# Editing a minibinder against a phage head-tail adaptor

The target is a phage head-tail adaptor from a Phycisphaerales bacterium.

Target sequence: MRAGKLRHRIELQSVGRAKADDGQSIETFTTYATVWADIKPMRGAEAIEAQQQSGQNWFKITVRYNASINIKDRIAFKSRVFEVNYALDFEERKIFQELTCTEIV

Starting binder: GGGSGSSEARARRIEALIERNAENLAEFLRRVAARRDPHKKATVELAVAAFKEQVREHYPGFDRSRIEPIFREVDRLKEEILAQ

The two are predicted to dock like this:
Amino acid sequence: MRAGKLRHRIELQSVGRAKADDGQSIETFTTYATVWADIKPMRGAEAIEAQQQSGQNWFKITVRYNASINIKDRIAFKSRVFEVNYALDFEERKIFQELTCTEIV
Amino acid sequence: GGGSGSSEARARRIEALIERNAENLAEFLRRVAARRDPHKKATVELAVAAFKEQVREHYPGFDRSRIEPIFREVDRLKEEILAQ
Repeated sequence: MRAGKLRHRIELQSVGRAKADDGQSIETFTTYATVWADIKPMRGAEAIEAQQQSGQNWFKITVRYNASINIKDRIAFKSRVFEVNYALDFEERKIFQELTCTEIV
Repeated sequence: GGGSGSSEARARRIEALIERNAENLAEFLRRVAARRDPHKKATVELAVAAFKEQVREHYPGFDRSRIEPIFREVDRLKEEILAQ
């Protein structure tokens, strides 16, 4: 993957928990970085079928390698929000990582 | 069987990378199982399917005999989790 292919600006957000006014625990999100990314829907016949059956929408979001990215971090892009499920790295040198994400609708 | 030492070394490196990624996936699958998600089945099936697609996308034409055991182990973990 070349850096020029990372064409979208996304926000990396950490998740926290706080008390709402009614005392209920709610999730809160704080942006800790804004980075360049590539965003693509998950492909492949099996993956597409599983998404249709589950009603989930999964995306492959590629960024430069960042050891600080945590599972369950959120990604914000325009009005869209994604939850990071796991990260994969198909190169030995840890230059890029592919974040497998679920879009939260 | 035969082939150059550099070709075998490259194949072993790719296999090791796929195995490392399978370990990251396995960690996710175990977290899904531990939290007793009501959508566990759908999430686990989708994660495994997505992983296999990503491997195929990154290593088209790579030796299937090296990939199949890794995929089989991931499938075994999936079935164990879904049987719980």

All structures here are computed rather than measured, so every effect on binding is a prediction.

## Round 1: R31Q

R31, on the binder's first helix, rests against target I71. Replacing it with glutamine has a neutral influence on predicted binding, and the starting design stays. Q31 still reaches I71, suggesting that this contact needs no positive charge.

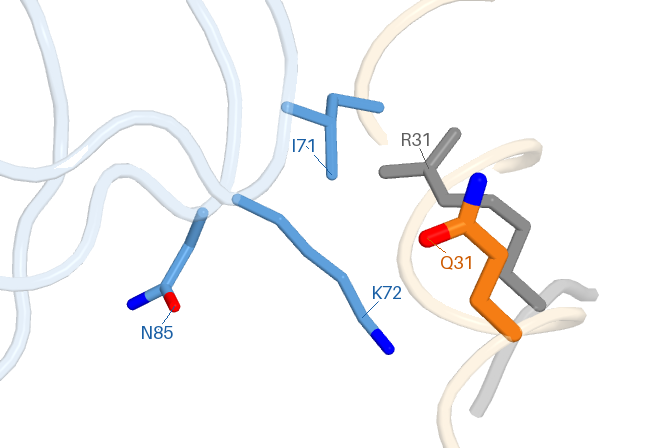
R31Q near target I71, K72 and N85, with the old side chain gray, the new one orange and target residues blue. The close-ups each come from a single predicted structure, whose polar contacts are dashed; the text follows the consensus of the predictions, so the two can differ.

## Round 2: N21Q and E53H

Binder N21, on helix 1, touches target L88 and F90 and hydrogen-bonds to the D89 backbone. Binder E53, on helix 2, lies against target R43 and G44. With N21Q and E53H, the binder is predicted to grip better, and both edits carry forward.

The longer Q21 gives up L88 but keeps the backbone bond and adds one to target E92, which binder R20 now also engages. H53 keeps the same neighbors. This round cannot divide the credit.

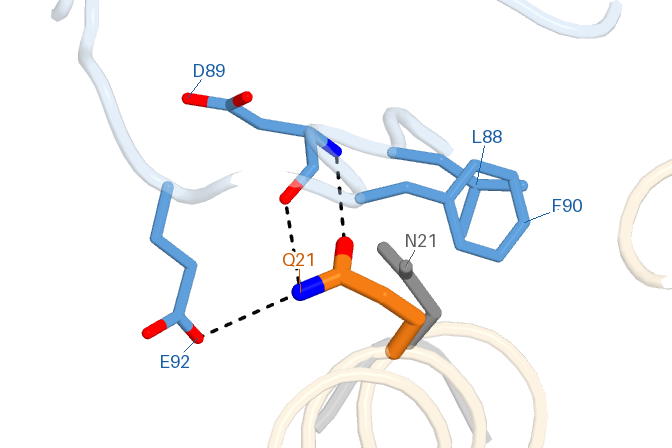
N21Q with target L88, D89, F90 and E92.

## Round 3: L25V and E57P

Binder L25 touches target Y86, and binder E57 forms a salt bridge with target K60. Introduced together, L25V and E57P have little effect on predicted binding, and neither is kept. V25 still meets Y86, while P57 loses the bridge, hinting that this charge pair is dispensable.

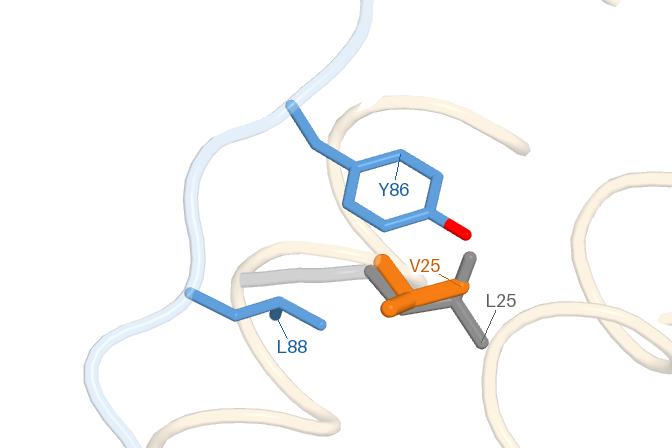
L25V beside target Y86 and L88.

## Round 4: H53E

This edit restores glutamate where binder H53 meets the target's R43–G44 loop. The variant is predicted to associate less readily than the running best, so H53 stays. E53 touches the same residues, leaving the cause unclear, but the reversal shows that histidine contributes in its own right.

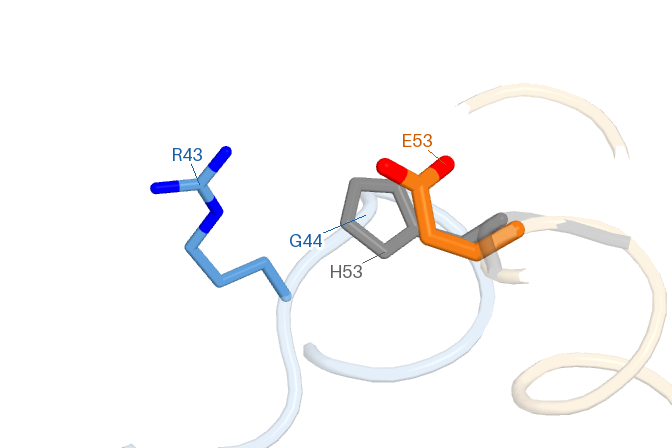
H53E against target R43 and G44.

## Round 5: H53R

Arginine now replaces the histidine beside target R43 and G44. With H53R, the binder likely ranks far below the running best. R53 bonds to the R43 backbone and forms a salt bridge with target E46, yet binder L46 loses target Q51 and Q56. Perhaps a compact ring fits this loop better than a flexible chain of either charge.

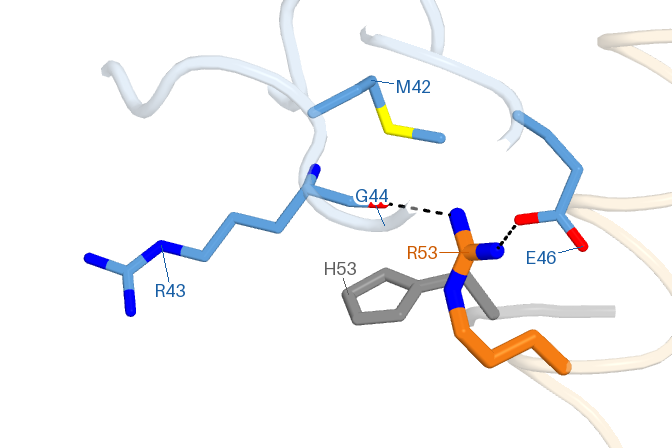
H53R among target M42, R43, G44 and E46.

## Round 6: L17R

Binder L17, on helix 1, lies against target E91 and E92. L17R favors binding in the prediction and joins the running best. R17 touches the same glutamates without a modeled salt bridge. A positive side chain probably suits this acidic loop better than a greasy one.

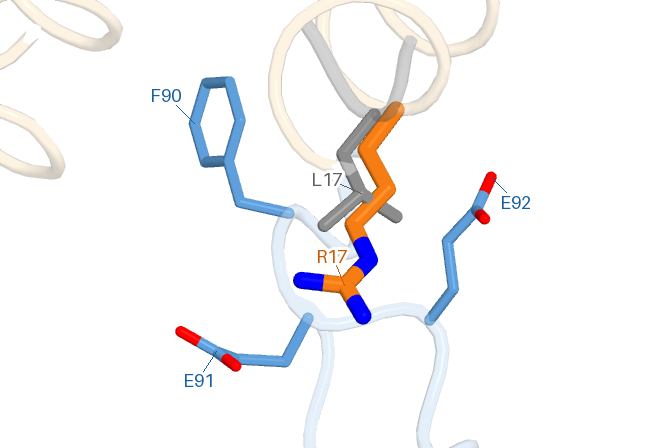
L17R near target F90, E91 and E92.

## Round 7: H53E

With R17 in place, glutamate again replaces the histidine facing target R43 and G44. This binder is expected to grip far worse, so H53 remains. E53 keeps those neighbors, while binder Q54 loses target Y86 and L88. The preference for histidine holds in both backgrounds.

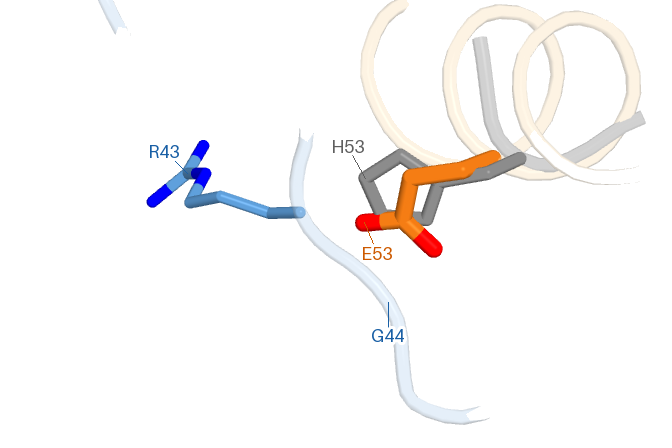
H53E beside target R43 and G44.

## Round 8: R20N and Q21H

Binder R20 forms a salt bridge with target E92, while binder Q21 bonds to E92 and the D89 backbone. R20N and Q21H together severely impair predicted binding and are dropped. H21 keeps the backbone bond, but neither new residue holds E92. That loss is a plausible cause, though the edits cannot be separated.

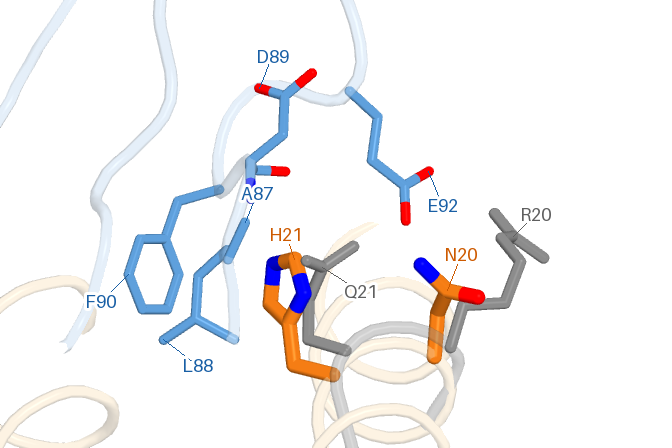
Q21H and R20N with target A87, L88, D89, F90 and E92.

## Round 9: R20E

This edit reverses the charge of binder R20, the partner of target E92. The variant is predicted to associate less readily than the running best, so R20 stays. E20 makes no lasting contact, and binder Q21 also lets go of E92. Repulsion from the acidic loop is a likely reason.

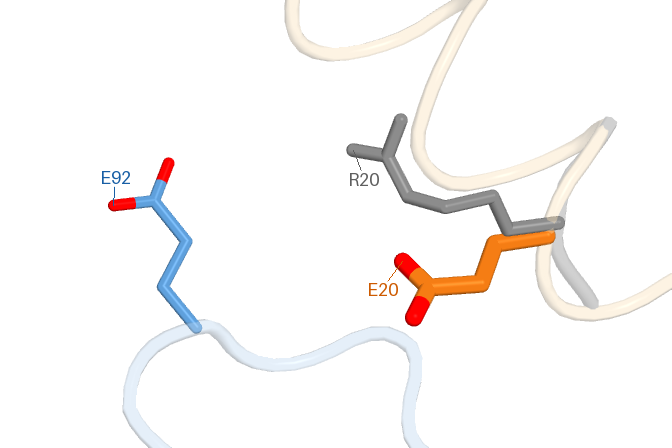
R20E near target E92.

## Round 10: A47V

Binder A47, on helix 2, sits against target W58, and its backbone bonds to target Y86. With A47V, the binder likely ranks far below the running best. V47 touches N85 and Y86 but loses W58 and the backbone bond, and several helix 1 contacts disappear. The spot seems too tight for a branched side chain.

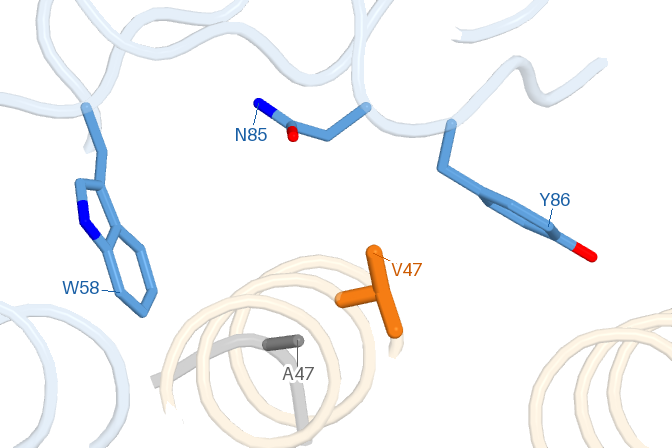
A47V among target W58, N85 and Y86.

## Round 11: R31E

Binder R31 touches target I71 and sits near the like-charged K72. R31E disfavors binding in the prediction and is discarded. E31 gains a salt bridge with K72 but leaves I71, which arginine and glutamine both reach. That nonpolar contact may be worth more than the charge pair.

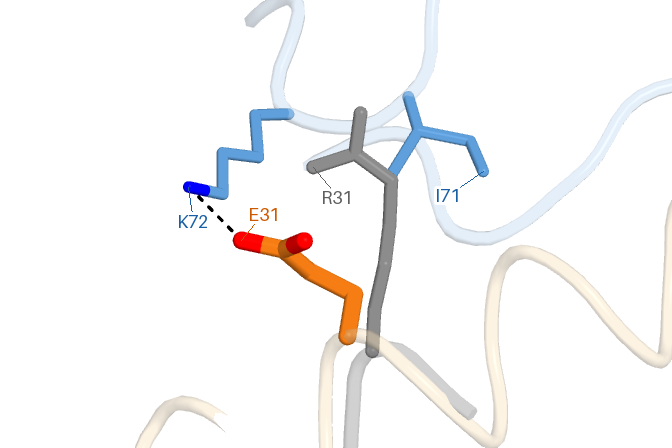
R31E beside target I71 and K72.

## Round 12: L46F and A49V

Binder L46 nestles among target A47, A50, Q51, Q56 and W58, while binder A49 touches target E46 and A47. With L46F and A49V, the binder is predicted to grip far worse, and neither is kept. F46 trades Q56 for M42, and V49 retains only E46. Added bulk may spoil the fit against the target's helix, though either edit could be responsible.

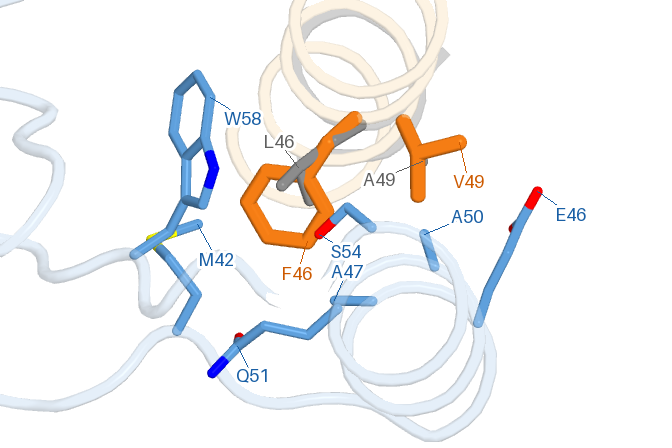
L46F and A49V with target M42, E46, A47, A50, Q51, S54 and W58.

## Round 13: F28I and A49E

Binder F28, on helix 1, contacts target W58, N85 and Y86, and binder A49 faces target E46 and A47. Together, F28I and A49E sharply impair predicted binding and are rejected. The variant has no reliable placement on the target. Losing the aromatic ring or putting an acid beside E46 could each hurt.

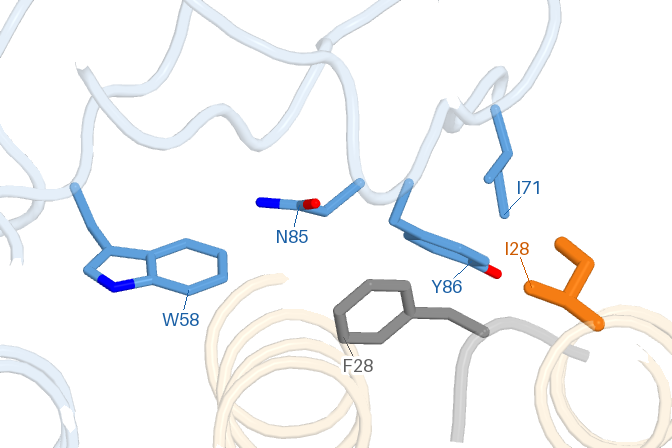
F28I with target W58, I71, N85 and Y86.

## Round 14: A47I and E57S

Binder A47 adjoins target W58 and Y86, and binder E57 pairs with target K60. The A47I and E57S variant is predicted to associate far less readily than the running best and is set aside. Its position is too uncertain to read contacts. Rounds 3 and 10 make crowding at position 47 the likelier culprit.

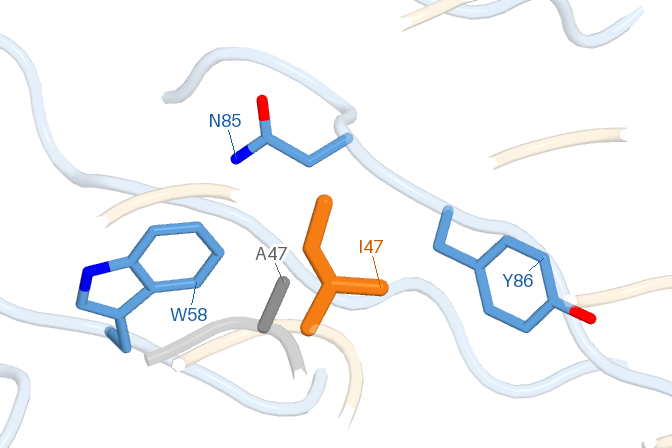
A47I near target W58, N85 and Y86.

## Round 15: F28S and A50T

Binder F28 lies against target W58, N85 and Y86, while binder A50 touches target M42. With F28S and A50T, the binder likely ranks far below the running best. No dependable arrangement emerges. Serine would leave the ring's space empty, although threonine might also crowd M42.

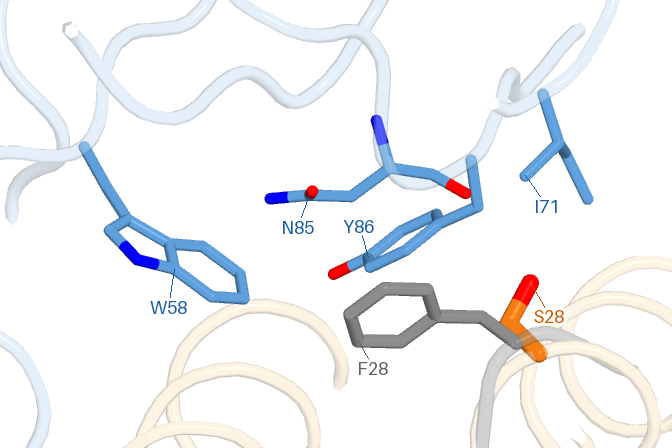
F28S near target W58, I71, N85 and Y86, with the variant laid onto the earlier design's pose.

## Round 16: Q54S

Binder Q54, on helix 2, touches target M42, L88 and F90 and hydrogen-bonds to Y86 and T100. Q54S has a neutral influence on predicted binding and is not adopted. S54 keeps only F90. Glutamine's hydrogen bonds may barely repay the cost of pulling its polar tip out of water.

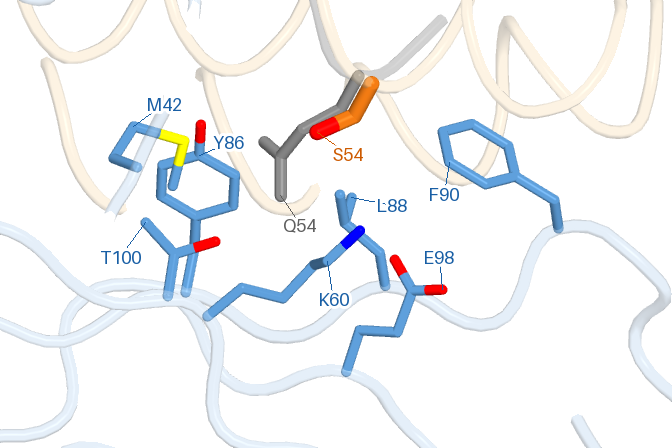
Q54S among target M42, K60, Y86, L88, F90, E98 and T100.

## Round 17: Q54L

Leucine now takes the place of binder Q54 among target M42, Y86, L88, F90 and T100. With Q54L, the binder is predicted to grip better and becomes the running best. L54 contacts M42, K60, L88 and F90, while binder A50 gains target W58. Leucine probably fills this largely hydrophobic pocket without burying a polar group.

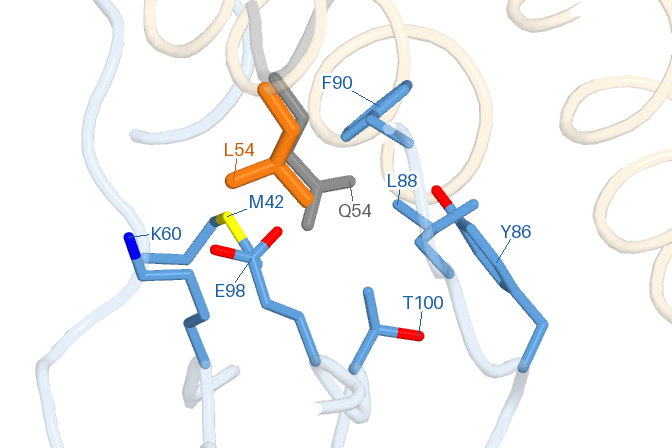
Q54L among target M42, K60, Y86, L88, F90, E98 and T100.

## Round 18: F28I

This time isoleucine alone replaces binder F28, the ring against target W58, N85 and Y86. The edit greatly impairs predicted binding, so F28 stays. The binder shifts, I28 meets target I71 instead, and binder N24 loses its bond to the target's A87 backbone. Hydrophobicity alone seems insufficient here: the flat ring likely helps seat the helix.

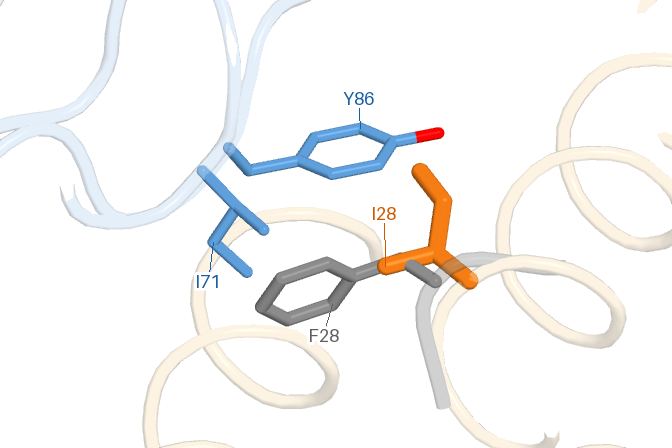
F28I near target I71 and Y86, with the old binder laid onto the new pose.

## Round 19: Y59R

Binder Y59, in the loop after helix 2, leans on target F90 and bonds to its backbone. The Y59R variant is predicted to associate far less readily than the running best and is dropped. R59 still touches F90 and gains a salt bridge with E91, but the backbone bond and several helix 1 contacts vanish. Tyrosine's ring and hydroxyl probably steady this edge.

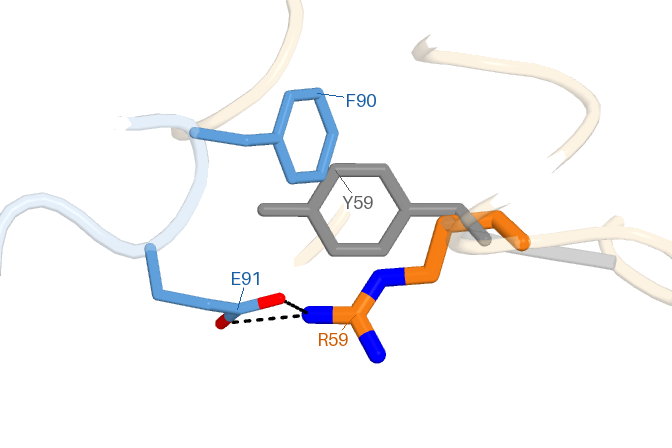
Y59R beside target F90 and E91.

## What this target wants

The best design comes from round 17 and carries L17R, N21Q, E53H and Q54L. It is predicted to bind far better than the start, with a confidently modeled interface.

Final binder: GGGSGSSEARARRIEARIERQAENLAEFLRRVAARRDPHKKATVELAVAAFKHLVREHYPGFDRSRIEPIFREVDRLKEEILAQ

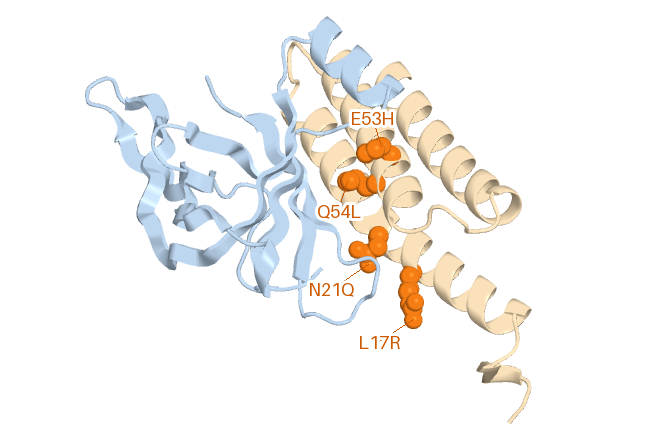
The final complex, with the target pale blue, the binder pale orange and side chains that differ from the start as orange spheres.

The predictions favor a closely fitted hydrophobic center. Binder F28 supplies an aromatic ring against target W58 and Y86, binder A47 stays small beside them, and binder L54 fills the pocket at target M42, L88 and F90. Binder L46, A49 and A50 also look worth keeping, though they were changed only in paired edits.

At the edges, the models favor binder R17 and R20 facing the target's acidic E91–E92 loop, with Q21 bonding alongside. They prefer histidine at binder position 53, against target R43 and G44, and tyrosine at 59, against target F90.

The predictions argue against branching at binder position 47, losing the ring at 28, and glutamate at 20, 31 or 53. They also caution against chasing salt bridges: H53R, R31E and Y59R each form a new one, yet each is expected to bind worse.